Mutations at the interface between a nanobody and a bacterial DUF5615 protein

An aspartate on a helix of the target, a bacterial DUF5615 domain-containing protein, lay where the binding loops of the starting nanobody converged. The complexes described here were computer models, and every outcome was predicted from them rather than measured.

Target sequence: MTCREIKLLTDENVARSVVLWLREQGLDVLDVKEMGWFGASDHAILERAYQEGRFVLTHDADFGALAIHQQQPFYGILYLRLKSLRPEHVIRVCERLLQRDMAWEPRSIWVIDETRVRVRRMK

Starting nanobody: QVQLQESGGGLVQAGGSLRLSCAASGNIFSVDRMGWYRQAPGKEREFVASINRFGRTNYADSVKGRFTISRDNAKNTVYLQMNSLKPEDTAVYYCAVLVFDYGSGEYKAAYWGQGTQVTVSS

In silico complex, binder last:
């Protein structure tokens, strides 16, 4: 599966302009803010994404703890560990990510910063 | 490096309240969570509460409903509001920066403050 074929769920800390930009790139993006899921727990967000076959796109490392330490079922996690959350900066990182020729597989956790992409695959 | 400055400890009567502060400085933009730990004499340091940069909180069961952690992003400061204090809350309270370790799947304390004494008299 290419990164343009994955479905995303963006949590509330991902800016609306980033969500709109991702949709402009042809991605299927469900956004927690548009769902009215204010105050939803990370557990509920990760469970919804699992039910719908979506990668959670987030700036929040807590999703990794749910998946790895608590072994909560999940479809995938894209963790953007960035020094700046300004939308234009996040978009540049996402643009480089979309240009990579990498296979996106279920049950993987992607840790992405300004210079590196690291992947942990779960069984 | 991150530097942590704690304040707000002291002596208080049982049933009273205290508010601890921890100001962070240095390279704080990569900080995942900040939290409070405490250590009573002769005991191991134990988790009290933590908050991530987006406001999501965790609490030890022993303090739920009595303690509230909060964060002021403009001041890079976290607070621990401690209400309904009991003698068993007596400890040195430490501020910590927690960093997520993908190897273990757990947060690990990477930087510690110097500690502030909280004493609750009966």
């Amino acid at each position: 599966m290419t990164c343009r074929e994955i479905k995303l769920l963006t949590d509330e800390n991902v800016a609306r302009s980033v969500v709109l930009w991702l949709r402009e790139q042809g991605l299927d993006v469900l956004d927690v803010k548009e769902m009215g899921w204010f105050g939803a727990s990370d557990h509920a967000i990760l469970e919804r994404a699992y039910q719908e076959g979506r990668f959670v796109l987030t700036h929040d490392a807590d999703f990794g703890a749910l998946a790895i330490h608590q072994q909560q079922p999940f479809y995938g996690i894209l963790y953007l560990r960035l020094k700046s959350l300004r939308p234009e900066h996040v978009i540049r990182v996402c643009e480089r990510l979309l240009q990579r020729d990498m296979a996106w597989e279920p049950r993987s956790i992607w840790v992405i910063d300004e210079t590196r992409v690291r992947v942990r695959r779960m069984k | 490096q991150v530097q942590l400055q704690e304040s707000g400890g002291g002596l208080v009567q049982a049933g009273g309240s205290l508010r601890l502060s921890c100001a962070a400085s240095g390279n704080i933009f990569s900080v995942d969570r900040m939290g409070w730990y405490r250590q009573a004499p002769g005991k191991e340091r134990e988790f009290v509460a933590s908050i991530n940069r987006f406001g999501r909180t965790n609490y030890a069961d022993s303090v739920k409903g009595r303690f509230t952690i909060s964060r002021d992003n403009a001041k890079n400061t976290v607070y621990l509001q401690m209400n309904s204090l009991k003698p068993e809350d007596t400890a040195v309270y430490y501020c910590a920066v927690l960093v997520f370790d993908y190897g273990s799947g757990e947060y690990k304390a990477a930087y510690w403050g110097q500690g502030t004494q909280v004493t609750v008299s009966s």

Numbering is sequential along each chain, not by an antibody scheme, making that aspartate the target's Asp62. Each step mutated the best nanobody so far, called the baseline.

1. Valine was tried in place of Gly105, a CDR3 residue that grazed target Ala65, Ile68 and His69. The predicted effect was strongly negative. No reliable binding arrangement emerged, perhaps because the loop needed glycine's small size or flexibility.

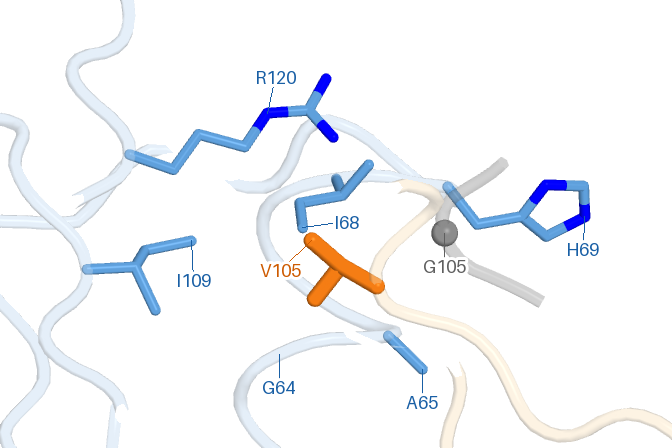
Valine (orange) in place of Gly105 (gray), overlaid on the earlier pose, with target Ala65, Ile68 and His69 in blue. These views use one predicted model apiece and draw its polar contacts as dashes; the description keeps to bonds found in a majority of the models.

2. In CDR1, glycine went in place of Val31, which had no consistent target contact. The modelled interaction became much stronger, and this design became the baseline. The backbone of Gly31 hydrogen-bonded to the target's Tyr79 and His59 backbone, while binder Asn27 and Phe29 settled against target residues 81 to 83. Removing the side chain probably let the loop lie closer, outweighing hydrogen bonds lost by binder Asp32 and Asn52.

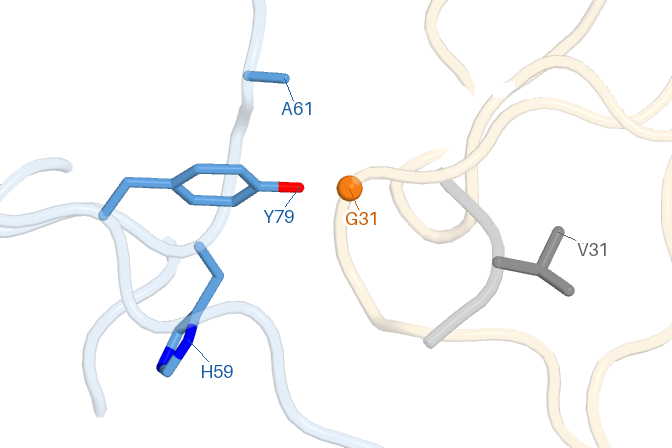
Glycine in place of Val31, with the old binder overlaid on the new pose, beside target His59, Ala61 and Tyr79.

3. Histidine was put in place of CDR3's Tyr107, which rested on target Ala61 and hydrogen-bonded to Asp62. The mutation was expected to hurt greatly. Histidine scarcely reached either residue, probably being too short, and binder Gly31 also lost its hydrogen bonds.

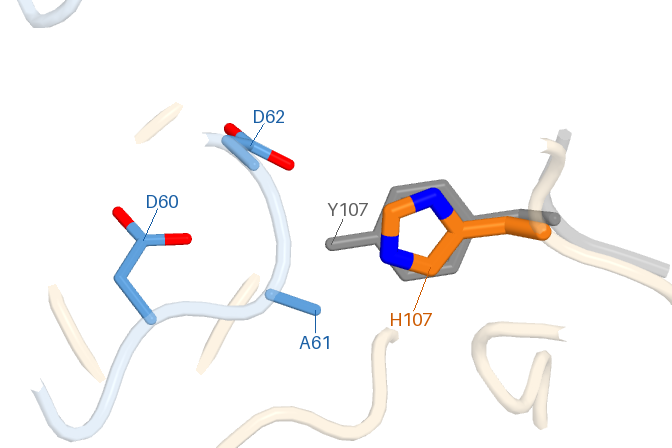
Histidine in place of Tyr107, near target Asp60, Ala61 and Asp62.

4. This step combined glutamine in place of Gly31, the partner of target His59 and Tyr79, with lysine in place of Phe100, which covered the target helix at Ala61, Gly64, Ala65 and Ile68. The modelled interaction grew far weaker. No convincing complex formed; crowding in CDR1 or a charge on a nonpolar surface could have been responsible.

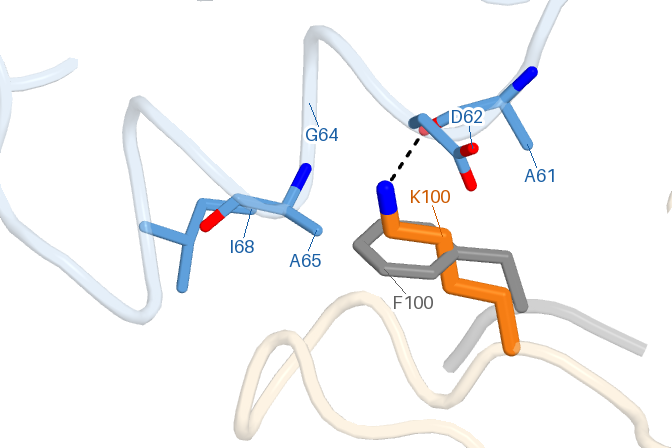
Lysine in place of Phe100, with target Ala61, Gly64, Ala65 and Ile68.

5. CDR3 received leucine in place of Phe100, on that same helix, and phenylalanine in place of Tyr102, which lay against target Ile68, Tyr79, Ile109 and Val111. The predicted effect was positive, and both were carried forward. Leu100 kept the helix contacts except Ile68, Phe102 kept all of tyrosine's, and the binder's Gly103 backbone gained a hydrogen bond to target Arg120. The hydrophobic patch may have preferred a ring without a hydroxyl, though neither mutation was tested alone.

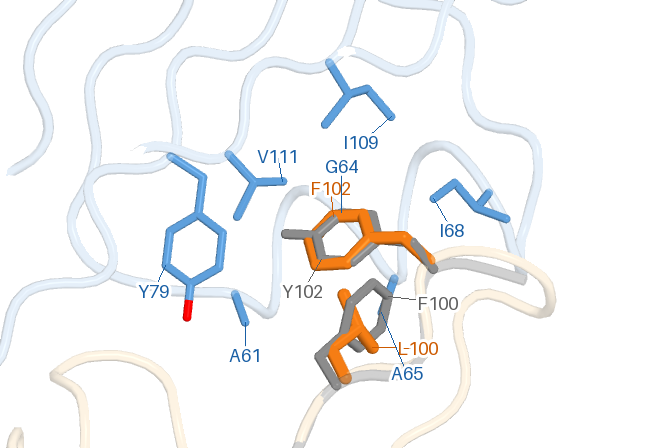
Leucine in place of Phe100 and phenylalanine in place of Tyr102, with target Ala61, Ala65, Ile68, Tyr79, Ile109 and Val111.

6. Alanine in place of Gly31, beside target His59 and Tyr79, accompanied arginine in place of Leu100, on target Ala61, Gly64 and Ala65. Together they were expected to hurt severely. The nanobody could not be placed with confidence, and the possible causes resembled those of step 4.

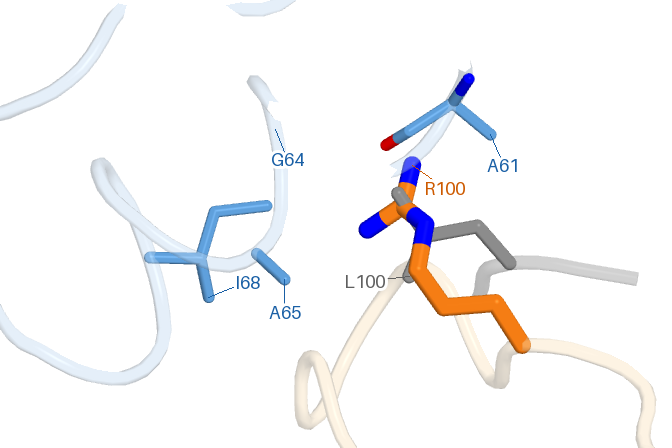
Arginine in place of Leu100, with target Ala61, Gly64, Ala65 and Ile68.

7. Valine went in place of CDR2's Phe54, which touched target Asn13, His59 and Leu85, and tryptophan in place of Gly105, which skimmed the target helix. The modelled interaction weakened sharply. Val54 retained only target Asn13. Trp105 spread over the helix and the hydrophobic patch, but CDR1 lost hydrogen bonds, suggesting that the new packing came at the expense of the fit elsewhere.

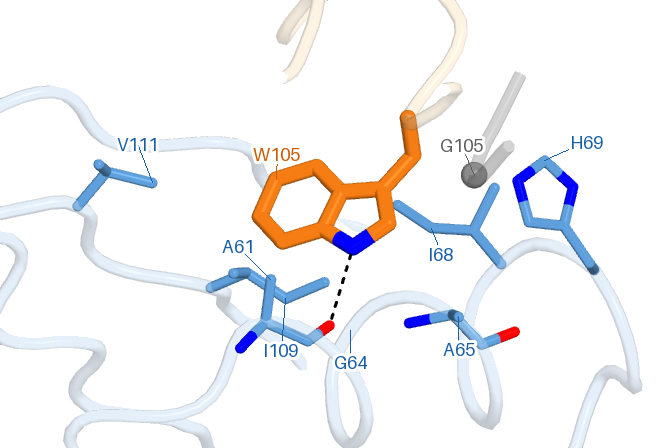
Tryptophan in place of Gly105, with target Ala61, Ile68, His69, Ile109 and Val111.

8. Proline was introduced in place of Gly31, whose backbone bonded to target His59 and Tyr79. A large negative effect was predicted. Pro31 made no lasting contact, and neighbouring CDR1 contacts fell away. Proline lacks an amide hydrogen and restricts the backbone, so it probably could not reproduce glycine's close approach.

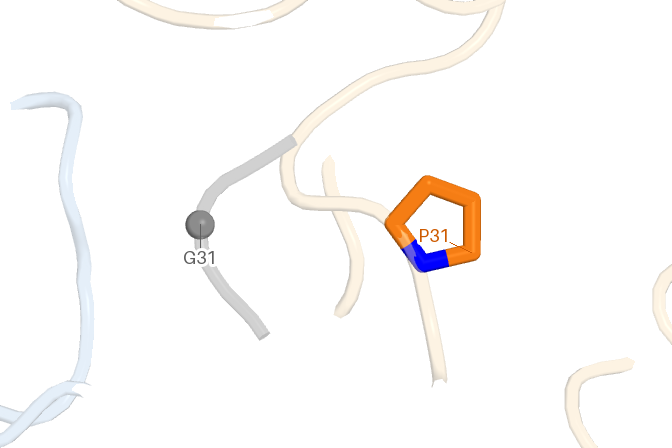
Proline in place of Gly31, with the old binder overlaid on the new pose.

9. Asparagine was tried in place of Ser30, which hydrogen-bonded to the target backbone at His59, Leu80 and Leu82 and touched Leu85. The modelled interaction was essentially unchanged, and serine stayed. Asn30 bonded to the target backbone at Leu82 and Lys83 and still touched Leu85, perhaps offsetting the bonds lost here and at binder Gly31.

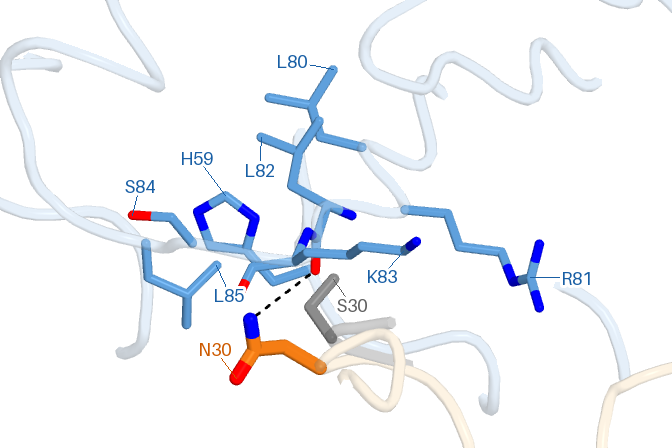
Asparagine in place of Ser30, with target His59, Leu80, Leu82, Lys83 and Leu85.

10. Threonine in place of Arg33, which formed a salt bridge with target Asp62, was paired with proline in place of Ser104, which brushed target Ile68 and His69. The pair was expected to hurt badly. Thr33 hydrogen-bonded to target Asp62 and Pro104 met target Arg118, but the nanobody shifted and shed CDR1 contacts. Either the lost charge pair or a stiffer CDR3 might explain this.

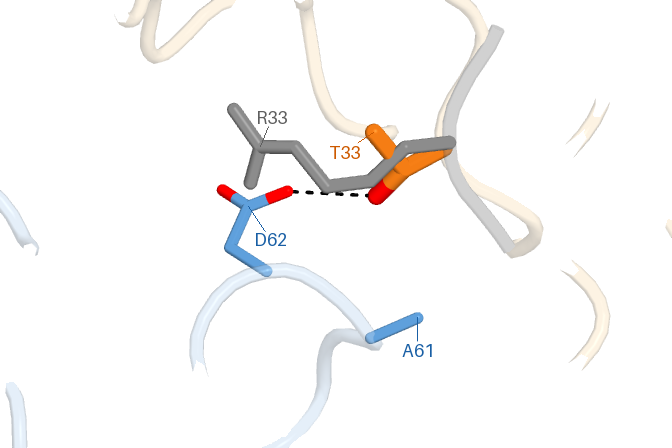
Threonine in place of Arg33, with the old binder overlaid on the new pose, near target Ala61 and Asp62.

11. Arginine went in place of Gly31, bonded to target His59 and Tyr79, and tryptophan in place of Phe54, against target Asn13, His59 and Leu85. The predicted effect was heavily negative. Trp54 gained a hydrogen bond to target Asn13, but Arg31 lay beside the target's like-charged Arg81, and binder Asn27 and Phe29 lost packing. Repulsion and bulk plausibly displaced CDR1, although tryptophan's share remained unknown.

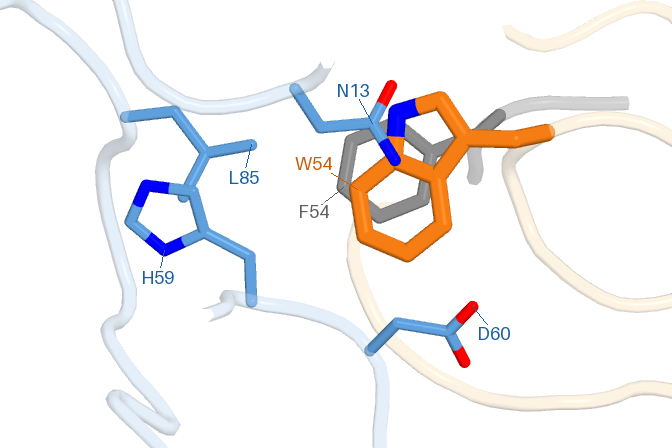
Tryptophan in place of Phe54, with target Asn13, His59, Asp60 and Leu85.

12. Lysine was put in place of CDR2's Arg56, salt-bridged to target Glu12, Asp42 and Asp60, and leucine in place of CDR3's Glu106, which leaned on target His69. The modelled interaction got stronger, and both entered the baseline. Lys56 paired with target Asp42, Asp60 and Asp62, while Leu106 kept the histidine contact. Lysine may have fitted the acidic cluster better, or leucine may have offered the ring a better surface.

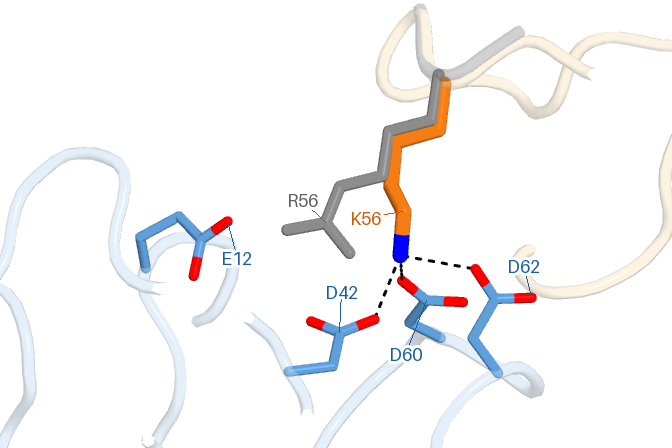
Lysine in place of Arg56, with target Glu12, Asp42, Asp60 and Asp62.

13. This step put asparagine in place of Asp32, the salt-bridge partner of target Arg81. It was expected to hurt greatly. Asn32 held no stable contact, and binder Asn27 and Phe29 lost packing. Since the shape hardly changed, the negative charge had probably helped secure CDR1.

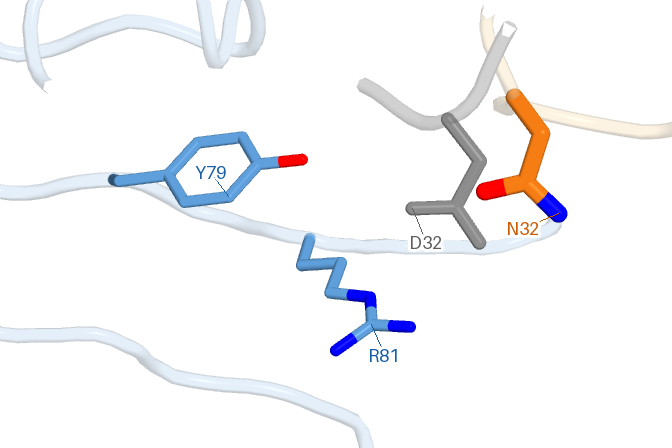
Asparagine in place of Asp32, near target Tyr79 and Arg81.

14. Aspartate in place of Ser104 and glutamine in place of Gly105 altered a stretch that lightly touched target Ile68 and His69. The modelled interaction became much weaker. Asp104 only grazed target His69, Gln105 found no steady partner, and binder Lys56 and Phe102 lost target Asp62 and Tyr79, respectively. The loop may again have needed glycine, though aspartate could also have contributed.

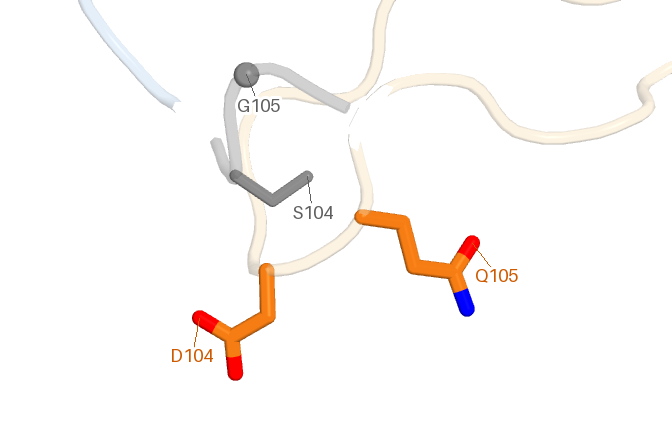
Aspartate in place of Ser104 and glutamine in place of Gly105, with the old binder overlaid on the new pose.

15. Leucine was tested in place of Phe29, which lay along target Arg81, Leu82 and Lys83. The predicted effect was about neutral, so the baseline stood. Leucine covered the same residues, suggesting that an aromatic ring was unnecessary, although binder Gly31 and Arg53 lost hydrogen bonds to target Tyr79 and Lys83.

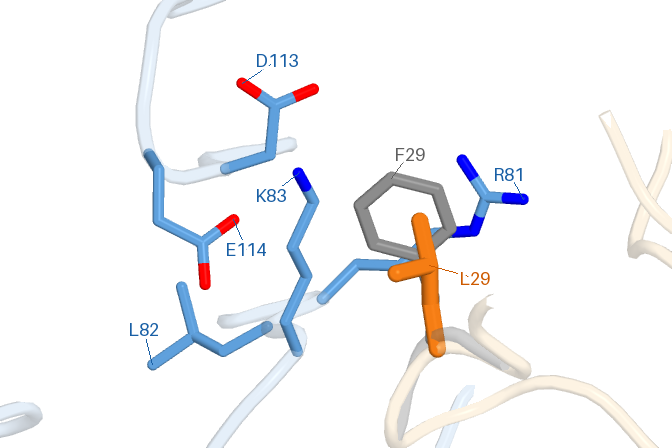
Leucine in place of Phe29, with target Arg81, Leu82 and Lys83.

16. Glutamine went in place of Phe29, on that same stretch, and methionine in place of Ser30, which bonded to the target backbone. The mutations were expected to hurt. Gln29 retained only target Lys83, and Met30 only bonded through its backbone to target Arg81. Reduced hydrophobic packing, the missing hydroxyl or both probably loosened CDR1.

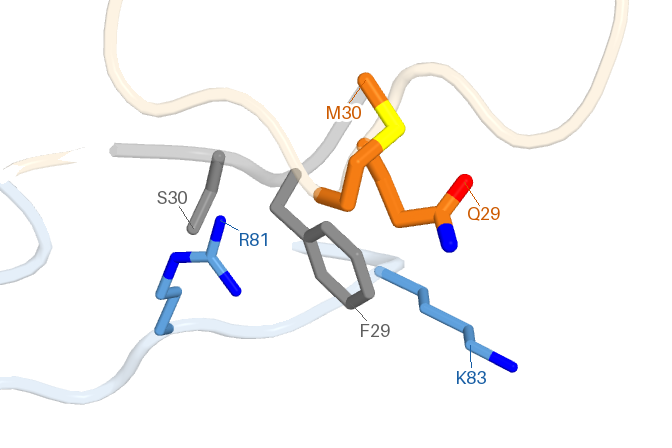
Glutamine in place of Phe29 and methionine in place of Ser30, with the old binder overlaid on the new pose.

17. Arginine was introduced in place of Ser30, the partner of target His59, Leu80 and Leu82. The modelled interaction got weaker. Arg30 lay against the target's positively charged Lys83, and the hydrogen bonds of serine and binder Gly31 gave way to a backbone bond to target Arg81. Both length and charge seemed unsuitable.

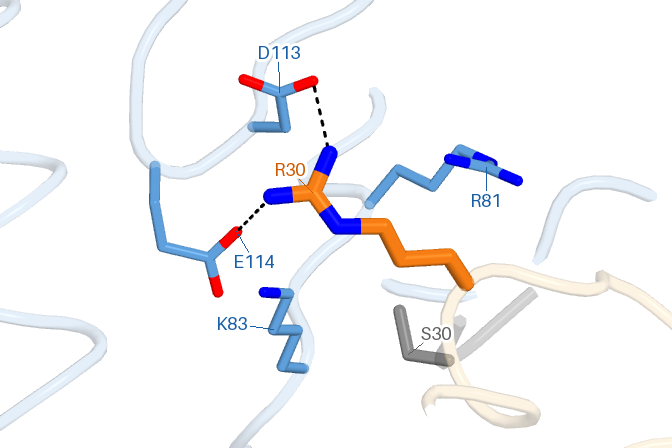
Arginine in place of Ser30, with the old binder overlaid on the new pose, near target Arg81 and Lys83.

18. Valine was tried in place of Ser30, within the same network of bonds to the target backbone. The predicted effect was negative. Val30 made only a backbone hydrogen bond to target Arg81, and adjacent CDR1 contacts were lost. Since only asparagine had matched serine, the position apparently favored a compact, polar side chain.

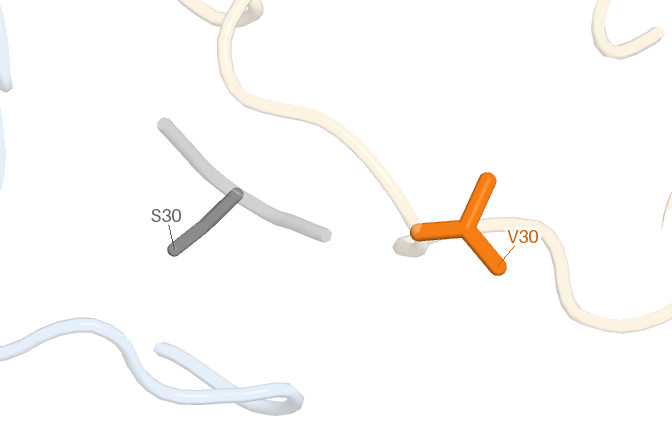
Valine in place of Ser30, with the old binder overlaid on the new pose.

The best design was that of step 12, carrying Gly31, Lys56, Leu100, Phe102 and Leu106. Its interface was predicted with confidence, and its modelled interaction was far stronger than the starting nanobody's.

Final nanobody: QVQLQESGGGLVQAGGSLRLSCAASGNIFSGDRMGWYRQAPGKEREFVASINRFGKTNYADSVKGRFTISRDNAKNTVYLQMNSLKPEDTAVYYCAVLVLDFGSGLYKAAYWGQGTQVTVSS

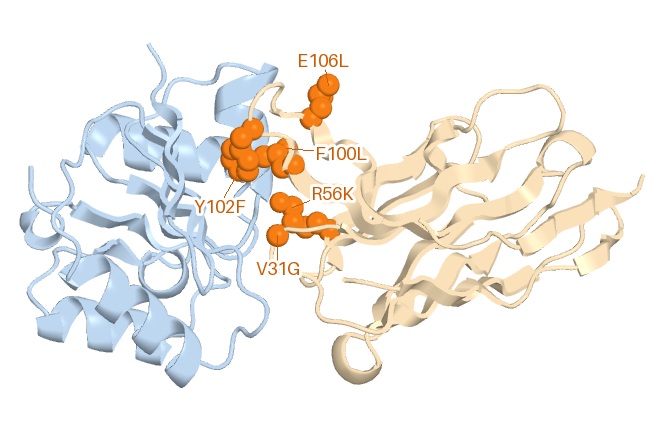
The final complex, with the target pale blue, the binder pale orange and side chains that differ from the start as orange spheres.

Overall, the predictions favored a CDR1 lying close to the target backbone, with a hydrophobic residue at binder position 29, a small polar one at 30 and glycine at 31. They also favored complementary charges: binder Asp32 opposite target Arg81, Arg33 opposite target Asp62, and Lys56 among the target's aspartates. Binder Tyr107 was preferred to histidine for reaching target Ala61 and Asp62.

On the less direct evidence of paired mutations, the models favored nonpolar packing by Phe54 near target His59, Leu100 and Leu106 along the target helix, and Phe102 on the patch around target Ile109. They disfavored larger residues at binder positions 31 and 105, long or nonpolar ones at 30, loss of the charge at 32 and, less certainly, a positive charge at 100. Extra contacts elsewhere were generally a poor trade for disturbing CDR1.